# Substitutions in a minibinder against gamma-glutamylcyclotransferase

The target is a gamma-glutamylcyclotransferase family protein from Calditerrivibrio nitroreducens.

Target sequence: MKGALDTVEETKEKIFVYGTLKKGKQFNYLLSKAKFIGDAETVERYSLYFDGIPYLVKSDEVSYVKGEVYDIDSEMLKMIDAFEDHPNYYVREKIKVKLTGGDILSVWAYFFPEKRGKLIETGEY

Starting binder: MTDEEKIEVVFNLNEILIELSRVSGIPIQELLFEIFTLMEEENISKEEAKEIFEKLYEEYKNQ

Predicted starting complex, target first:
Amino acid sequence: MKGALDTVEETKEKIFVYGTLKKGKQFNYLLSKAKFIGDAETVERYSLYFDGIPYLVKSDEVSYVKGEVYDIDSEMLKMIDAFEDHPNYYVREKIKVKLTGGDILSVWAYFFPEKRGKLIETGEY
Amino acid sequence: MTDEEKIEVVFNLNEILIELSRVSGIPIQELLFEIFTLMEEENISKEEAKEIFEKLYEEYKNQ
Repeated sequence: MKGALDTVEETKEKIFVYGTLKKGKQFNYLLSKAKFIGDAETVERYSLYFDGIPYLVKSDEVSYVKGEVYDIDSEMLKMIDAFEDHPNYYVREKIKVKLTGGDILSVWAYFFPEKRGKLIETGEY
Repeated sequence: MTDEEKIEVVFNLNEILIELSRVSGIPIQELLFEIFTLMEEENISKEEAKEIFEKLYEEYKNQ
């Protein structure tokens, strides 16, 4: 059967966004064709900084970071990688996040290697 | 600008944006915010936006 076509389109990545890609923020339109999954927060503590844009930093464990999960296809992941200049600026890694309903998902999140700017103590941009 | 026009700019200009970001230290997101504002207010084309980025790249590269 040639049904593998739909499987390729259904093989999607999940991305956790915490910054300018969030609903109501400057670049959410880059996710206009993505399926919104839900609001979430990180299972592990990280730190969120702000210097014109937010920077998620792994090494300081300040807060559970709040954000949004989207399903995206491979084409959209490629565009978001370019937008984030991955892996030369932000580096994406798989992390665990907990949806508002309690489900835990493994999702991509973009990290910055060092602190930059002012700490957002709440973990929410 | 429409969301589709903005997406086209992001996708088609990513190479020069990456290079400019590296030499300037300015994040791609800030460069995009500025150029979209300029394109809307000054009615510059995508091609003119690319030329602006290329000129800025050369300026930063030669500092």

Every structure and binding outcome here is a computed prediction, with no experimental measurement behind it.

1. Is there any binding benefit from F33H in the binder? Prediction: None, it's a liability. In the starting design, our reference for now, F33 sits on the binder's second helix and rests against target Q26. With histidine there, the complex cannot be modelled with confidence. The smaller, more polar ring may be a poor match for a spot that favors a greasy side chain.

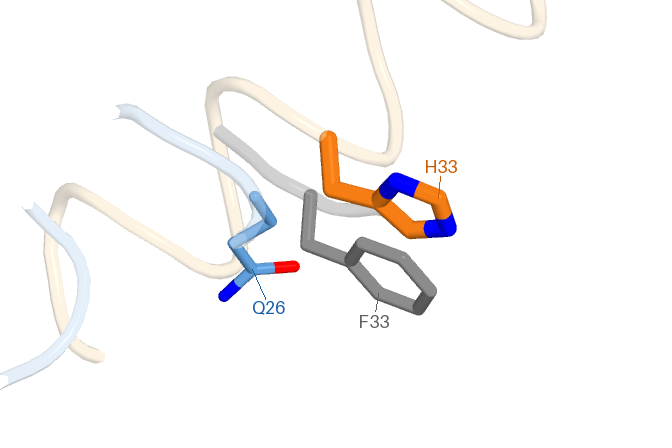
F33H beside target Q26, with the old side chain in gray, the new one in orange and target residues in blue. The close-ups each come from a single predicted structure, whose polar contacts are dashed; the discussion ignores those that don't recur across predictions.

2. Does I7F leave binding intact? Prediction: No, it impairs binding. I7, on the binder's first helix, leans on the ring of target Y29. Phenylalanine keeps the position hydrophobic, but no reliable bound arrangement emerges. One plausible reading is that a large, rigid ring does not fit where the compact isoleucine does.

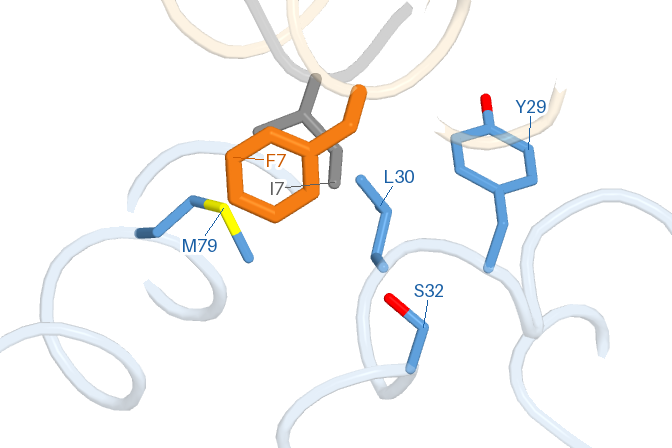
I7F with target Y29, L30, S32 and M79.

3. What is the verdict on I18K? Prediction: Neutral. Binder I18, further along the first helix, lies against target D85, and a lysine might be expected to pair with that acid. In the model it only grazes D85, while binder R22 loses its salt bridge to the same residue and binder Q29 loses contact with target F27. The contacts do not explain why these losses cost so little. The reference stays as it is.

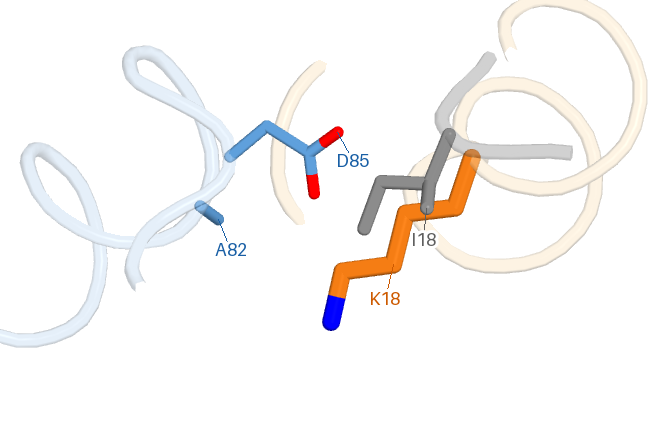
I18K near target A82 and D85.

4. In what direction, if any, would K6G move binding to the target? Prediction: Downward. K6, on the binder's first helix, lies against target Y29, as the long carbon stem of a lysine readily can. The glycine variant has no dependable docking position. Glycine removes the side chain and tends to loosen a helix, and either effect could be responsible.

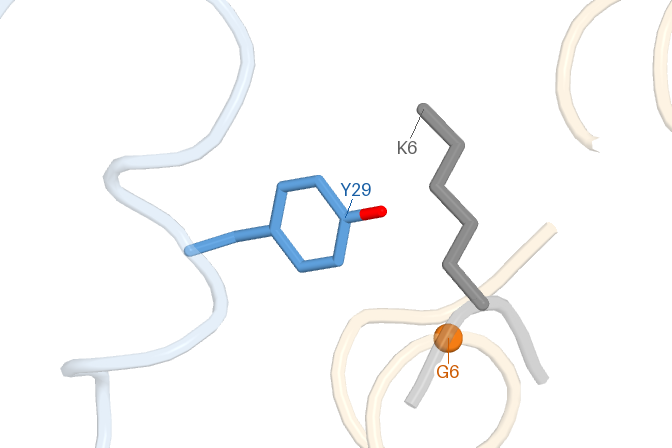
K6G next to target Y29.

5. Does S45T bring any binding benefit? Prediction: Yes, a predicted benefit. Position 45 is in the binder loop leading into the third helix, and neither serine nor threonine makes lasting contact with the target. Threonine keeps the hydroxyl and adds a methyl group, which might help settle the loop, though the contacts offer no direct explanation. S45T is carried forward into the new reference.

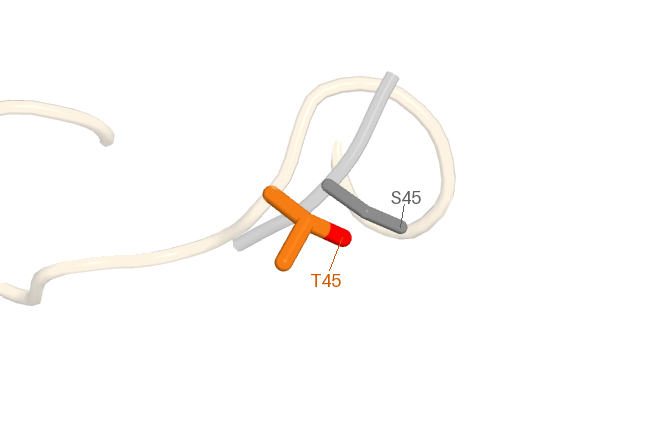
S45T, with no target residue close enough to draw.

6. Is binding left intact by I18T? Prediction: No, it is weakened. The shorter, polar threonine only brushes target D85, where isoleucine sits snugly. Binder I28 picks up a contact with D85, but binder I7 lets go of target Y29, and binder F33 loses the contacts with target F27 and I53 that it has in the current reference. Since lysine also pulls away from D85 with no overall penalty, these wider changes may matter more than the local one.

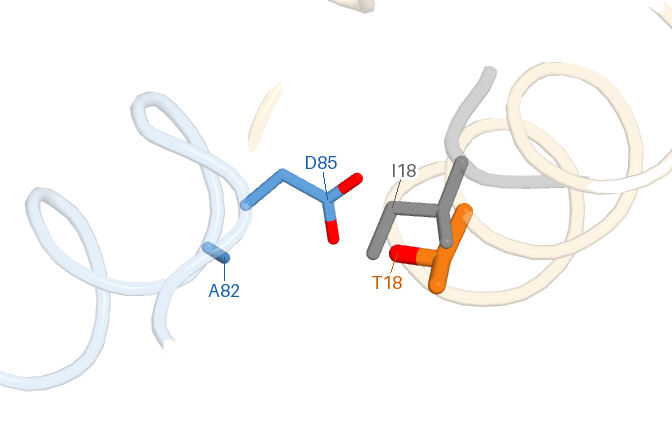
I18T alongside target A82 and D85.

7. And the verdict on D3T? Prediction: Detrimental. D3, near the start of the binder's first helix, touches target Y29, and threonine does too, so the contacts leave the drop unexplained. Aspartate is often favorable in the first turn of a helix, where its charge complements exposed backbone NH groups. Losing that support is one possible cause.

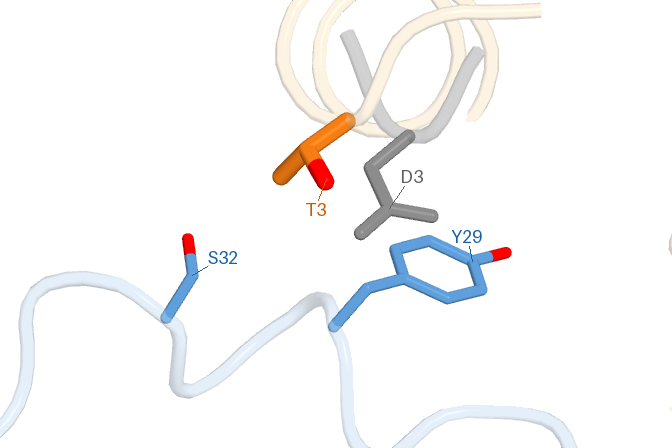
D3T with target Y29 and S32.

8. Which way, if at all, does E30S move binding? Prediction: Downward. E30, on the binder's second helix, just skims the target loop of D51, G52 and I53. Serine makes no persistent contact with the target, and binder F33 also parts from target I53. The longer glutamate may help seat this edge of the interface, and it suits a helix better than serine does.

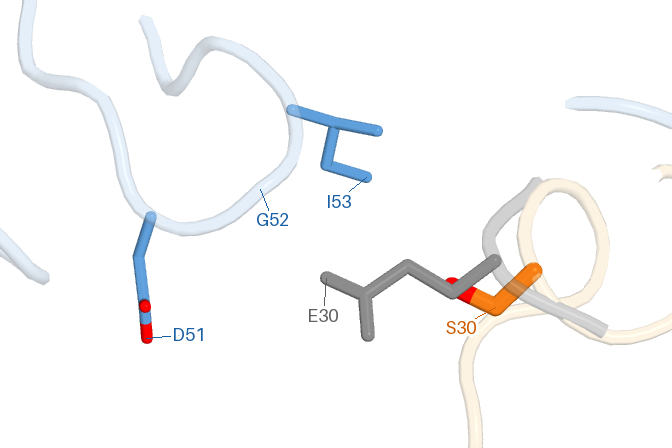
E30S near target D51, G52 and I53.

9. Any binding benefit from L38M? Prediction: None, it's a major liability. Neither side chain at this position on the binder's second helix holds a contact with the target, yet the interface changes. Binder P27 loses target Y89, binder F33 loses target F27 and I53, and binder I28 comes to rest on target D85. Exchanging branched leucine for flexible methionine may alter the binder's internal packing, and with it the way the second helix is presented.

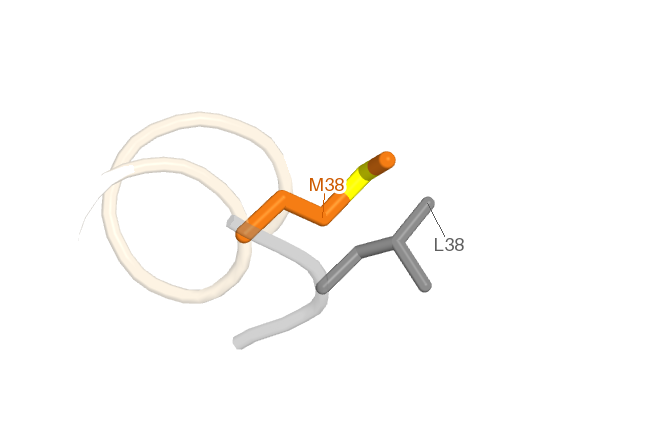
L38M, with no target residue within drawing range.

10. Does binding come through K6I intact? Prediction: No, it is severely impaired. A hydrophobic isoleucine looks like a reasonable neighbor for target Y29, but the variant yields no trustworthy complex. Isoleucine is uncharged and branches close to the backbone, so it may be unable to reproduce the way lysine lies along the ring.

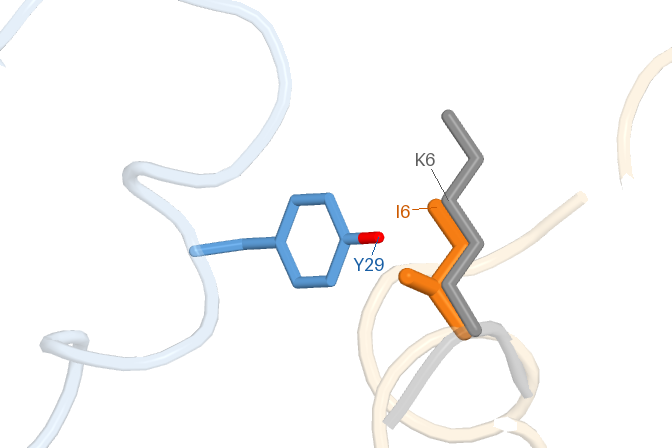
K6I beside target Y29, with the variant laid onto the earlier design's pose.

11. What's the verdict on F33M? Prediction: Beneficial. In the reference, binder F33 meets target Q26, F27 and I53. Methionine keeps Q26 and F27 and gives up I53, so the gain does not come from reaching more of the target. Taken with the histidine result, this suggests that the site favors a nonpolar side chain, and that a flexible one fits better than a ring. F33M joins S45T in the reference.

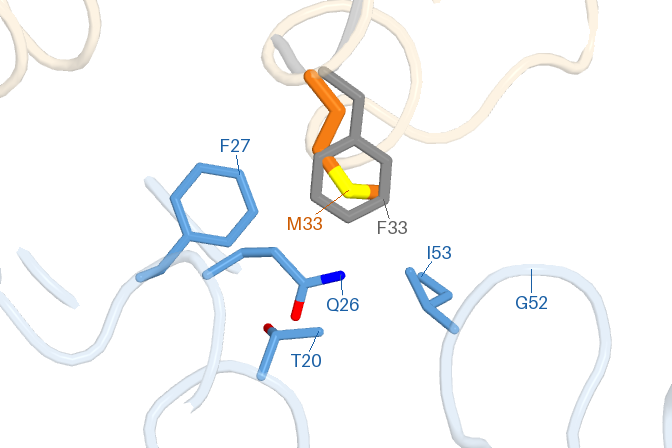
F33M among target T20, Q26, F27, G52 and I53.

12. In what direction does K6I move binding now that the reference carries M33? Prediction: Sharply downward. Once again the lysine's contact with target Y29 gives way to a complex that cannot be placed with any certainty. The improvement on the binder's second helix does not appear to make up for this change on the first.

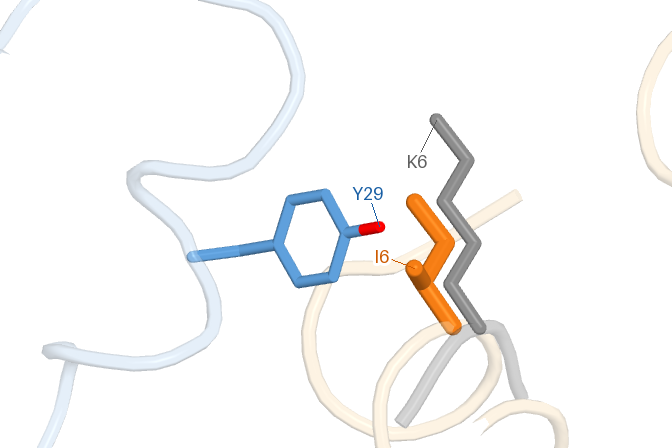
K6I with target Y29.

13. Is there a binding benefit from N14L? Prediction: Yes, binding is expected to improve. N14, midway along the binder's first helix, sits against target A82 and forms a hydrogen bond to its backbone. Leucine keeps the contact but cannot make the bond, and binder I18 also loses touch with target D85. With target M79, A82 and F83 nearby, the surroundings are largely nonpolar, so burying a leucine is probably worth more than the hydrogen bond. N14L enters the reference.

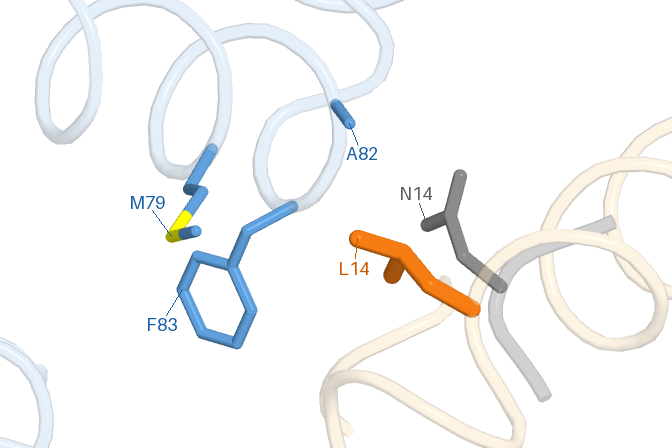
N14L with target M79, A82 and F83.

14. Does E48Q leave binding intact? Prediction: Yes, essentially untouched. Position 48 is on the binder's third helix, and neither residue engages the target in a sustained way. Glutamine removes the charge while keeping nearly the same shape, which seems to matter little here. The reference keeps E48.

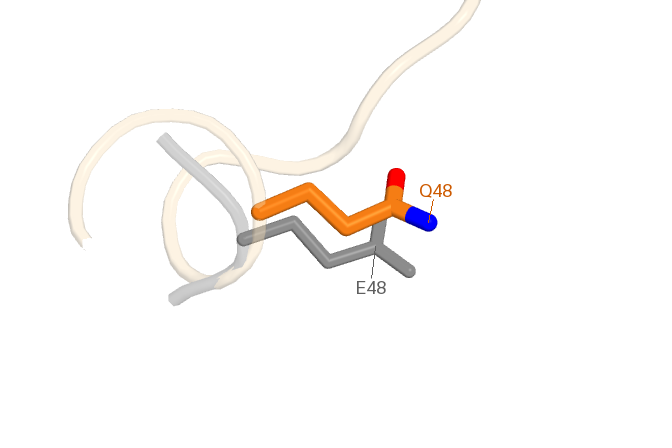
E48Q, with no target residue near enough to show.

15. The verdict on A49V? Prediction: Detrimental. This third-helix position also stays clear of the target with either side chain, and the change seen at the interface is a new contact between binder I28 and target D85. Valine is bulkier than alanine and less comfortable in a helix, so it may disturb the binder's fold.

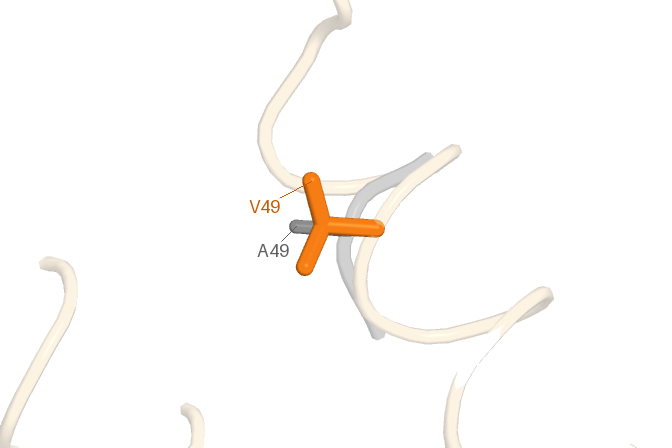
A49V, with no target residue close enough to appear.

16. Which way, if any, would K6E move binding? Prediction: Steeply downward. Glutamate still lies against target Y29, and binder I28 again gains a contact with target D85, so the contacts alone do not account for so large a loss. Glycine, isoleucine and glutamate all lack lysine's positive charge on a long, flexible stem. That combination may be what counts, whether for meeting the tyrosine ring or for balancing the acidic residues at the start of the binder's helix.

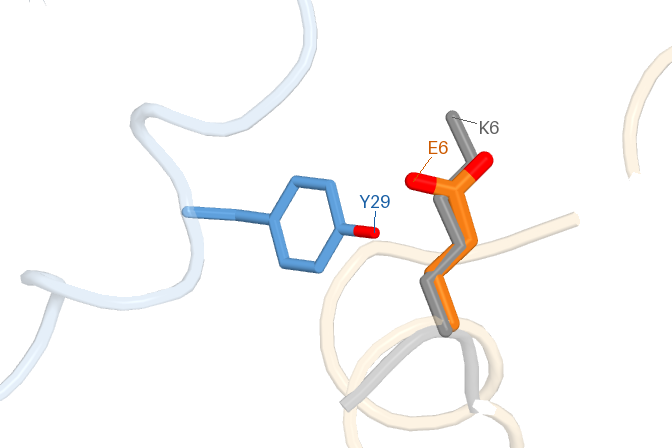
K6E beside target Y29.

The best design overall is the reference from round 13, N14L+F33M+S45T. It is predicted to bind far better than the starting design, and its interface is modelled with confidence.

Final binder: MTDEEKIEVVFNLLEILIELSRVSGIPIQELLMEIFTLMEEENITKEEAKEIFEKLYEEYKNQ

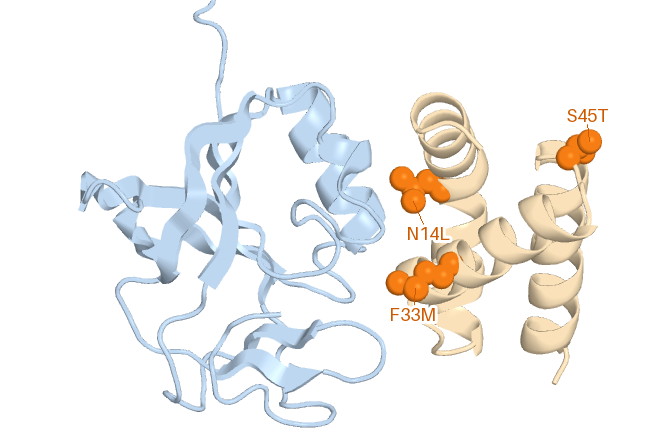
The whole final complex, with the target in pale blue, the binder in pale orange and the side chains that differ from the start as orange spheres.

So what does this target want from a binder? Along the binder's first helix, the predictions favor D3, K6 and I7 gathered against target Y29, with lysine preferred to every alternative tried at position 6. Nonpolar side chains follow: binder V10 on target L30, F11 on target M79, and L14 and I18 on target A82. Binder R22 closes the row, forming a salt bridge with target D85 and touching target N88.

In the binder's next loop, P27 rests on target I53 and Y89. On the second helix, binder Q29 hydrogen-bonds to target T20 and E84 while nestling against F27, I53 and F83, and binder L32 covers target F27 and F83. A flexible, nonpolar methionine is favored at binder position 33, against target Q26 and F27. Binder V10, F11, R22, P27, Q29 and L32 are never substituted, so their roles rest on the modelled contacts alone.

At the interface, the predictions argue against glycine, isoleucine or glutamate at binder position 6, phenylalanine at 7, threonine at 3 or 18, serine at 30 and histidine at 33. Away from it, they favor threonine at 45, tolerate glutamine at 48, and prefer L38 to methionine and A49 to valine, probably because these residues help hold the binding helices in place.